# Reshaping an antibody against an archaeal UPF0235 protein

The target is UPF0235 protein GF371_04625 from a Candidatus Woesearchaeota archaeon: MARILAKYIKDNKLQVRIIPNSGRNEILGWDSSRKELKIKINAPPEKNKANTELLKFLKKELKRPVELIKGNKSRTKTVLVH

The starting antibody Fv is: VH: DVQLQESGPGLVKPSQSLSLTCSVTGYTSNSYQLWNWIRQFPGNKLEWMGYIEPSGGTTYNPSLKNRVSITRDTSKNQFFLKLNSVTAEDTARYYCTRQTNDSEYWGQGTLVTVSA VL: DIVMTQSQKFMSTSVGDRVSITCKASQNINQLLAWYQQKPGQSPKLLIYSASTRSTGVPDRFTGSGSGTDFTLTINNMKSEDLADYFCQQEDSDTYTFGAGTKLELK

Predicted complex (target, then binder):
């Protein structure tokens, strides 16, 4: 499990807010007031492209399987971490 | 590999500000990381002072929050510590670190003495 | 603040021994605990993170265990290069705090 990110996972769920159409994938930081991890995604927002790229990126960062369970069409999403 | 080097004045007078630079070389990853300042007092006690995130957001030790600031210059791969209103109790070895999800890199540390 | 307590400041040991260093957190920190080794004249080095995961290059004679509030670093088959200060650190939430350290010494 990822050492820093583990503290943001509650009940195997990670709250994220994505910024699509970015030049690279990058975790920016934790927004403590919104309780969300802010993430740049190198993909357009439409047709699941941002979602596919987000899950691929998070699987690599967490070294764990991940699944989108909320926010399919929203910039704010809930990711299940297995 | 990543190398960190602290620099700054080794002697600071009470009531003044301590300013340190961490210079980072060999850095090639964009993995999520926290850039920390940690100090070690005489007697070996360690105290985390704060970190800065890729967003530029900072988090500080509550015991220091009104005295400490951390900033960065990403174009020079440097980040900075400022500690205001120092006293002799701030005498310590100051380290900068790069923390990732599975690793941590430390500088050598620089000794700062606060003395009249 | 989460207070991290290492109740033994010093421990006397011999080469070949099995040594256990304890660390207690003032509240539940799940598995968000790191162990550091610091040899004289050196910076601290990360040994263990997430309570039980060894950092890259750390020999397998170092093992971490525990969760919640009670944590242990165990060194099996102690070697002379293992003589150092050992610190625990909690990594839960907003503020990182360290234990006061345990120094391993030869008998």
């Amino acid at each position: 499990m990822a050492r820093i990110l583990a503290k943001y996972i509650k009940d195997n769920k990670l709250q994220v807010r994505i910024i699509p159409n970015s030049g690279r994938n990058e975790i920016l930081g934790w927004d403590s007031s919104r309780k969300e991890l802010k993430i740049k995604i190198n993909a357009p927002p439409e047709k699941n492209k941002a979602n596919t790229e987000l899950l691929k990126f998070l699987k690599k960062e967490l070294k764990r399987p991940v699944e989108l369970i909320k926010g399919n069409k929203s910039r704010t999403k809930t990711v299940l971490v297995h | 590999d990543v190398q960190l080097q602290e620099s700054g004045p080794g002697l600071v007078k009470p009531s003044q500000s301590l300013s340190l630079t961490c210079s980072v070389t060999g850095y090639t990853s964009n993995s999520y990381q926290l850039w920390n300042w940690i100090r070690q007092f005489p007697g070996n006690k360690l105290e985390w002072m704060g970190y800065i995130e890729p967003s530029g957001g900072t988090t500080y030790n509550p015991s220091l929050k009104n005295r400490v600031s951390i900033t960065r210059d990403t174009s020079k791969n440097q980040f900075f510590l400022k500690l205001n209103s120092v006293t002799a109790e701030d005498t310590a070895r100051y380290y900068c670190t790069r923390q990732t999800n599975d690793s941590e890199y430390w500088g050598q540390g620089t000794l700062v003495t606060v003395s009249a | 603040d989460i207070v991290m307590t290492q109740s033994q400041k010093f421990m006397s040991t011999s080469v070949g021994d099995r040594v256990s260093i304890t660390c207690k957190a003032s509240q539940n920190i799940n598995q968000l605990l790191a162990w550091y080794q610091q040899k004289p004249g050196q910076s601290p080095k990360l040994l263990i993170y997430s309570a039980s995961t060894r950092s890259t290059g750390v020999p397998d004679r170092f093992t971490g265990s525990g969760s919640g509030t009670d944590f242990t670093l165990t060194i099996n088959n102690m070697k002379s290069e293992d003589l150092a200060d050992y610190f625990c650190q909690q990594e839960d939430s907003d503020t990182y705090t360290f234990g006061a350290g345990t120094k391993l010494e030869l008998k």

The site spans the target's N-terminal loop and helix (M1 to Y8), a strand (E26 to W30), and nearby R24, K38, E61 and K63. Antibody residues are marked heavy or light and numbered sequentially along each chain; unmarked residues are the target's.

All structures and binding effects here are computed predictions, with no experimental measurements behind them. Each variant is compared with the parent sequence, the best design up to that point.

## Heavy N30Q and N101I

What do a longer amide in CDR-H1 and a hydrophobic residue in CDR-H3 do? Predicted affinity is about the same. Heavy I101 cannot make asparagine's side-chain hydrogen bonds to the backbone of R3, I4 and L5, but keeps the backbone-to-backbone bond with R3 and rests against A2 and K63. Heavy Q30 makes no lasting contact.

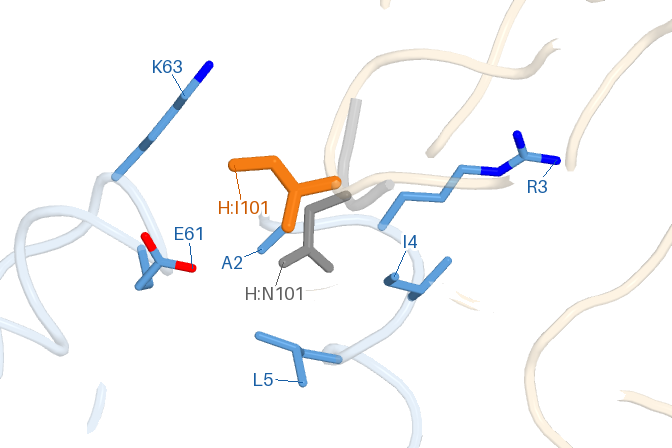
Heavy N101I near A2, R3 and K63, with the old side chain gray, the new one orange and target residues blue. Dashes in these pictures mark polar contacts in a single prediction; the text follows the consensus of the predictions, so the two can differ.

## Heavy Y32L and Q99F

How does this pair of hydrophobic swaps fare? It is predicted to be harmless. Heavy L32 loses G29 but still covers I4, L5 and I27, while heavy F99 loosens against R3 and I4. New hydrogen bonds from heavy N30 and S31 may compensate.

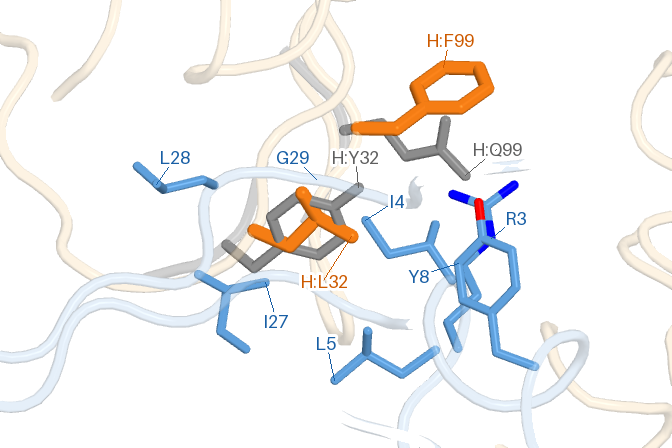
Heavy Y32L and Q99F with R3, I4, L5 and I27.

## Heavy N30R and light D92S

What if CDR-H1 gains a positive charge and CDR-L3 loses a negative one? Predicted affinity increases, and both swaps enter the parent sequence. Heavy R30 lies against R24, which asparagine only grazed, although their charges match. Light residue 92 still just brushes K7. These contacts leave the gain unexplained.

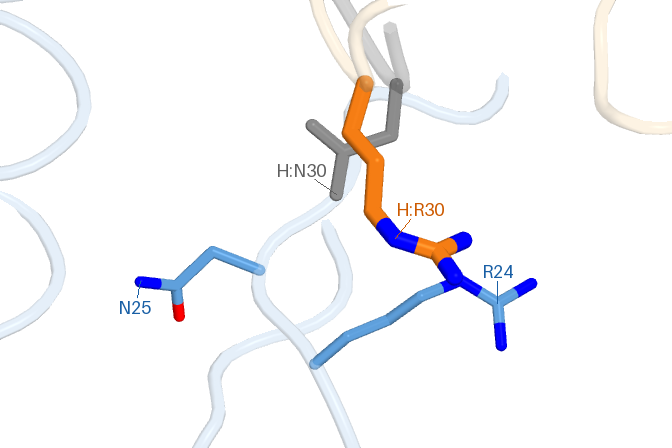
Heavy N30R beside R24 and N25.

## Heavy S31R and E104W, light E91V

What follows from adding an arginine and replacing two glutamates? The variant is a far poorer predicted binder. Heavy E104 and light E91 both formed salt bridges with R3, and neither hydrophobic replacement can. Light Y36 also loses its hydrogen bond to R3, and heavy R31 finds no partner. Dismantling the arginine's acidic pocket is the likely cause.

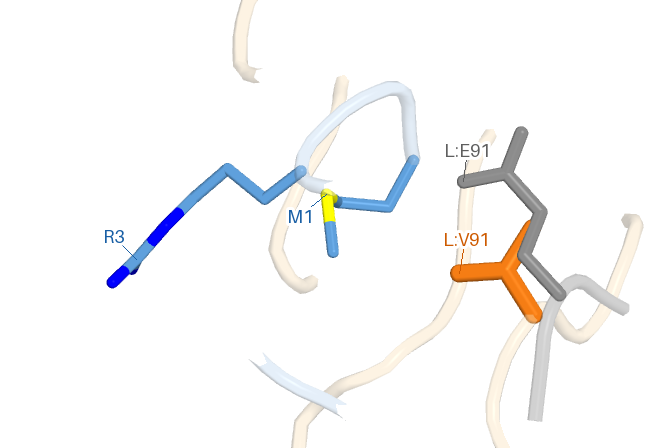
Light E91V near M1 and R3.

## Heavy S31V and Y51H

Do valine in CDR-H1 and histidine in CDR-H2 matter? Predicted binding hardly changes. The original residues only skim the target, heavy S31 at E61 and heavy Y51 at K7 and Y8, so there is probably little to lose when both contacts fade.

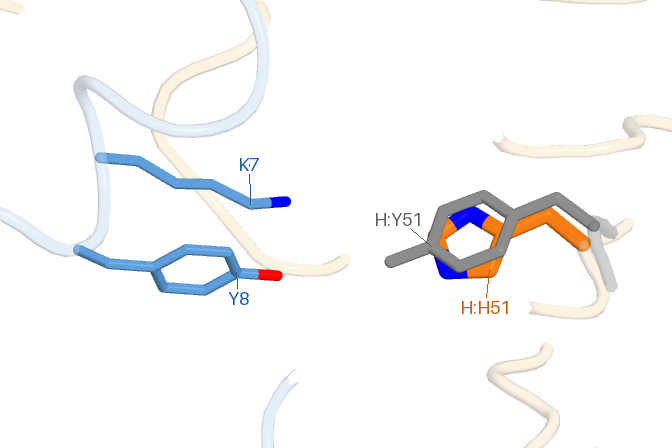
Heavy Y51H near K7 and Y8.

## Heavy W35K and light S92Y

What happens when one chain loses an aromatic ring and the other gains one? The variant is predicted to bind better and becomes the parent sequence. Heavy residue 35 has no stable target contact in either form, and light Y92 grazes K7 as serine did. The contacts offer no explanation.

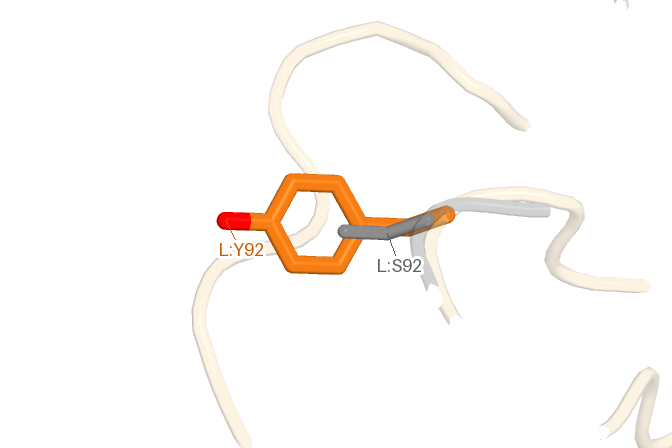
Light S92Y, with no target residue close enough to draw.

## Heavy Q99S and light L32A

What does shortening side chains in CDR-H3 and CDR-L1 do? The effect is computed to be neutral. Heavy S99 draws back from R3 and I4, and light A32 no longer reaches K7. New hydrogen bonds, from heavy T100 to R3 and light Y96 to K7, may offset the lost packing.

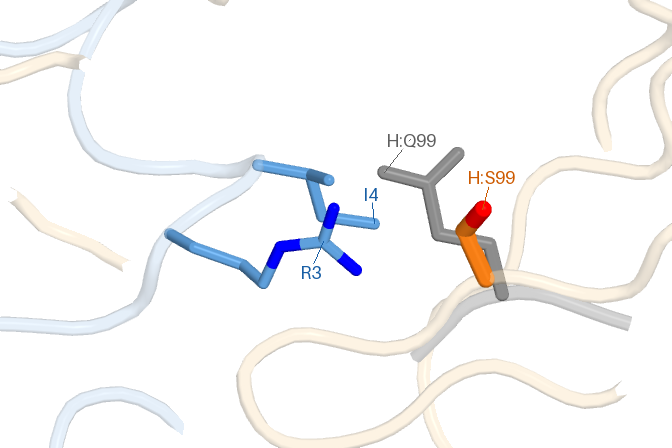
Heavy Q99S beside R3 and I4.

## Heavy E53Q, S55D and G57T

How does a reworked CDR-H2 compare? It is computed to be favorable, and all three swaps join the parent sequence. Heavy Q53 preserves the packing on G29 and the hydrogen bond to the W30 backbone. Heavy D55 keeps the backbone bond with L28 and adds a salt bridge to K38. Heavy T57 stays off the target, while light L32 gains contact with A6. No single swap can be credited.

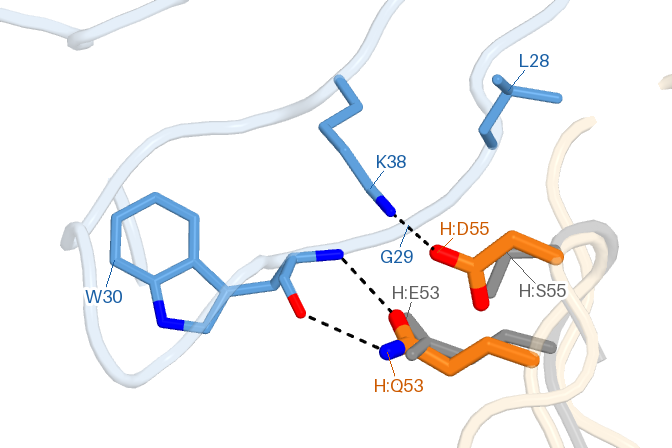
Heavy E53Q and S55D with L28, G29, W30 and K38.

## Heavy D55S, D102E and E104D

What if serine returns to CDR-H2 while two CDR-H3 acids change length? Predicted affinity holds steady. Heavy E102 still pairs with K63, and heavy D104 with R3, suggesting that charge matters more than length. The K38 salt bridge disappears, so it seems dispensable here.

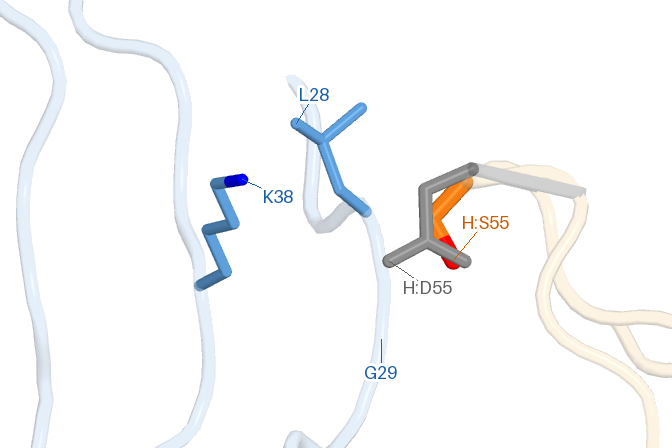
Heavy D55S with L28 and K38.

## Heavy Y51L and D102Y

How do leucine in CDR-H2 and tyrosine in CDR-H3 fare? Together they are predicted to be harmless. Heavy Y102 trades the K63 salt bridge for packing on A2 and K63 and hydrogen bonds to the E61 and L62 backbone, apparently an even exchange. Heavy L51 is out of contact, and light D94 gains a salt bridge to K7.

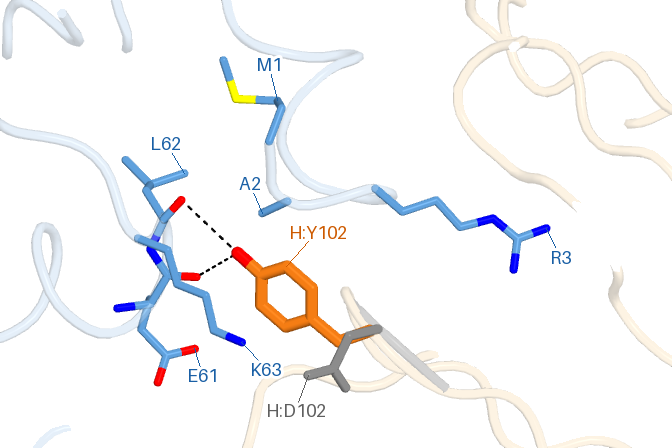
Heavy D102Y among A2, E61, L62 and K63.

## Heavy P54H, light L32N and Y92L

What comes of changing CDR-H2, CDR-L1 and CDR-L3 together? Predicted affinity decreases. Heavy H54 keeps contact with L28 and adds a hydrogen bond to E26, but light N32 loses the packing on A6 and K7. Light L92 still only brushes K7. Removing proline might loosen CDR-H2, though the contacts do not identify a cause.

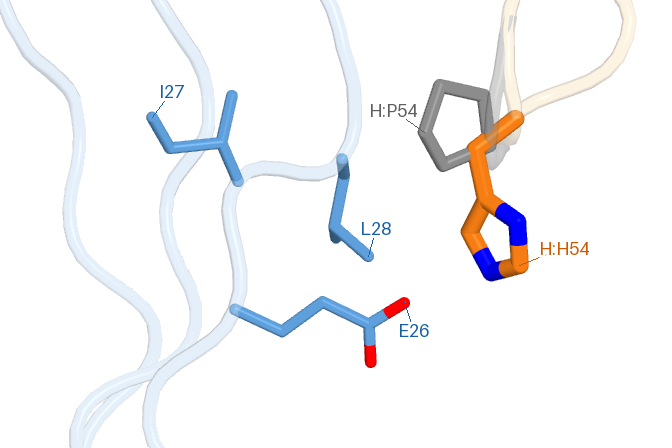
Heavy P54H beside E26 and L28.

## Heavy Y32R, D55S and E104L

What does this combination across the three heavy loops do? It is predicted to bind far worse, and its position on the target cannot be modelled reliably. Heavy Y32R puts a charge where tyrosine covered I4, L5 and I27, and heavy E104L removes a partner of R3. Either could be costly, whereas heavy D55S was tolerated earlier.

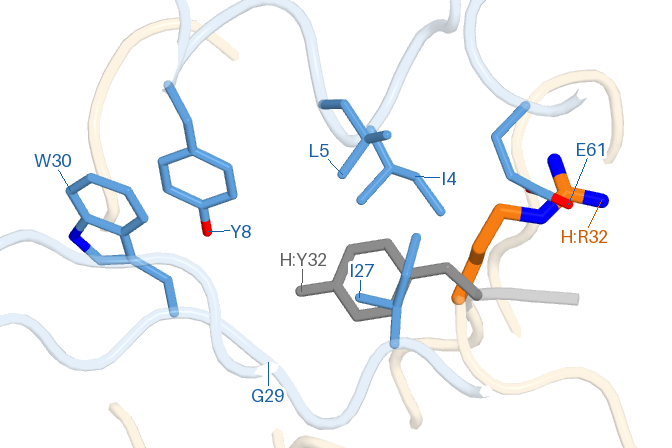
Heavy Y32R near I4, L5 and I27.

## Heavy R30D and N101D

How do aspartates in CDR-H1 and CDR-H3 compare with the parent sequence? They are computed to be unfavorable. Heavy D30 does form a salt bridge with R24, in place of a like-charge contact. Heavy D101 still bonds to the backbone of R3, I4 and L5, but loses its own backbone bond with R3 and its packing on L5, which may outweigh the new charge pair.

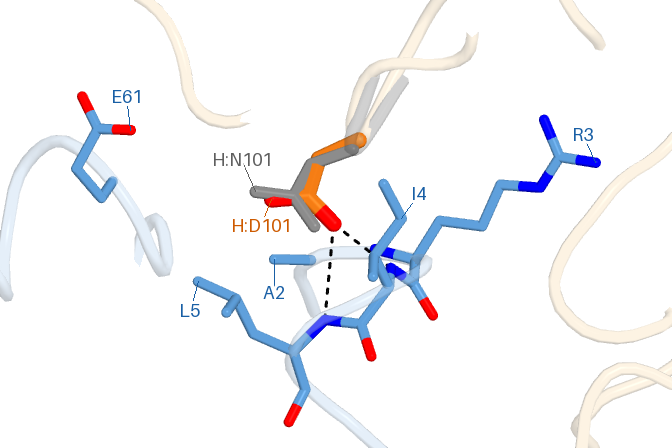
Heavy N101D beside A2, R3, I4 and L5.

## Heavy L34S, light Y92N and Y96R

What if a leucine and two tyrosines become more polar? Predicted affinity decreases sharply. Heavy S34 gives up leucine's hydrophobic packing on I4, and light R96 brings a positive charge close to R3. Both are plausible causes. Light N92, like tyrosine, only skims K7.

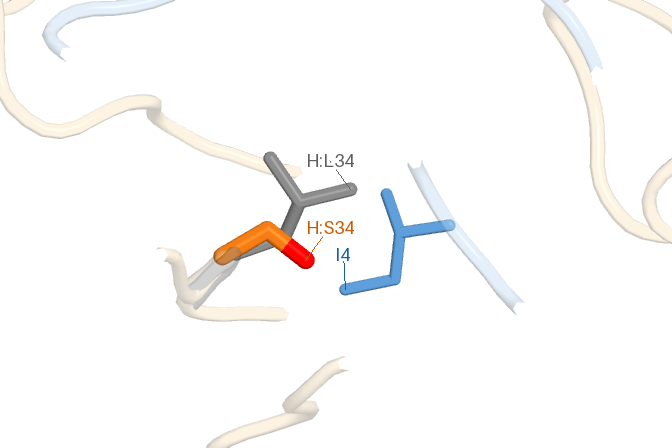
Heavy L34S beside I4.

## Heavy L34F and N101Y, light Y49F

What do two added rings and a framework swap achieve? The variant is a poorer predicted binder. Heavy F34 reaches both I4 and K7, and light F49 stays against R3. Heavy Y101 gains a hydrogen bond to E61 but loses all its bonds to the target backbone, and heavy D102 parts from K63. Extra packing apparently does not replace those polar contacts.

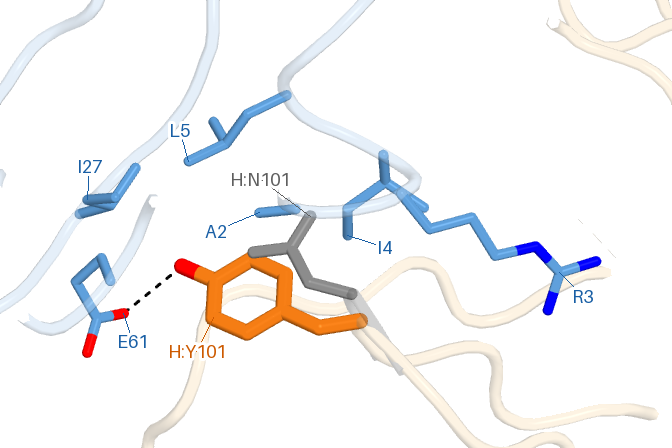
Heavy N101Y among A2, I4, L5 and E61.

## Heavy R30Y and D55A, light E91D

What follows from removing two heavy-chain charges and shortening a light-chain acid? Predicted binding is essentially unchanged. Heavy Y30 lies against R24 and E26, and light D91 keeps the salt bridge to R3. Heavy A55 retains the backbone bond with L28, and losing the K38 bridge again carries no evident cost.

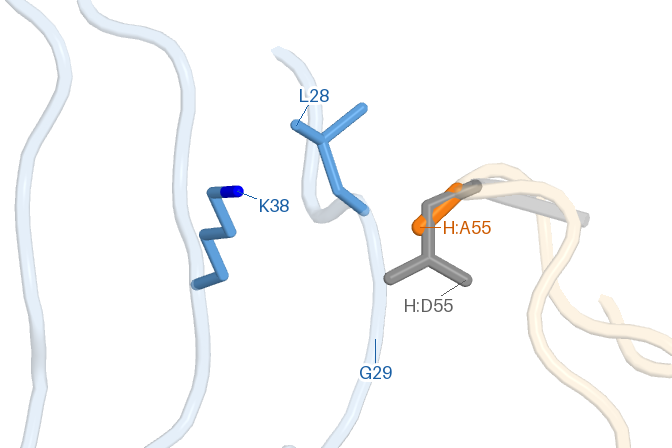
Heavy D55A with L28 and K38.

## The final design

The best design carries heavy N30R, W35K, E53Q, S55D and G57T, plus light D92Y. It is predicted to bind far better than the starting antibody, with a confidently modelled interface.

Its sequence is: VH: DVQLQESGPGLVKPSQSLSLTCSVTGYTSRSYQLKNWIRQFPGNKLEWMGYIQPDGTTTYNPSLKNRVSITRDTSKNQFFLKLNSVTAEDTARYYCTRQTNDSEYWGQGTLVTVSA VL: DIVMTQSQKFMSTSVGDRVSITCKASQNINQLLAWYQQKPGQSPKLLIYSASTRSTGVPDRFTGSGSGTDFTLTINNMKSEDLADYFCQQEYSDTYTFGAGTKLELK

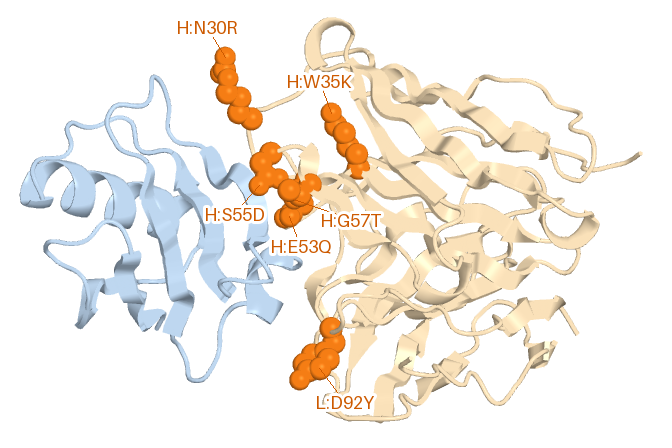
The final complex, with the target pale blue, the antibody pale orange and side chains that differ from the start as orange spheres.

## What this target wants

The predictions favor an acidic pocket for R3, built from heavy residue 104 and light residue 91 and lined by light Y36, L46 and Y49. Glutamate or aspartate serves at either acidic position. The patch of I4, L5 and I27 suits hydrophobic partners: tyrosine or leucine at heavy position 32, and leucine at heavy position 34.

Backbone hydrogen bonds also appear to carry the interface. Heavy residue 101 does best when its backbone pairs with R3, as with asparagine or isoleucine. Heavy residue 55 pairs with L28 as serine, aspartate or alanine, while salt bridges to K38 and K63 look optional.

Although every variant combines swaps, the predictions argue against removing the acids around R3, placing another positive charge beside it, putting charged or small polar residues against the hydrophobic patch, or disrupting the backbone pairing at heavy position 101.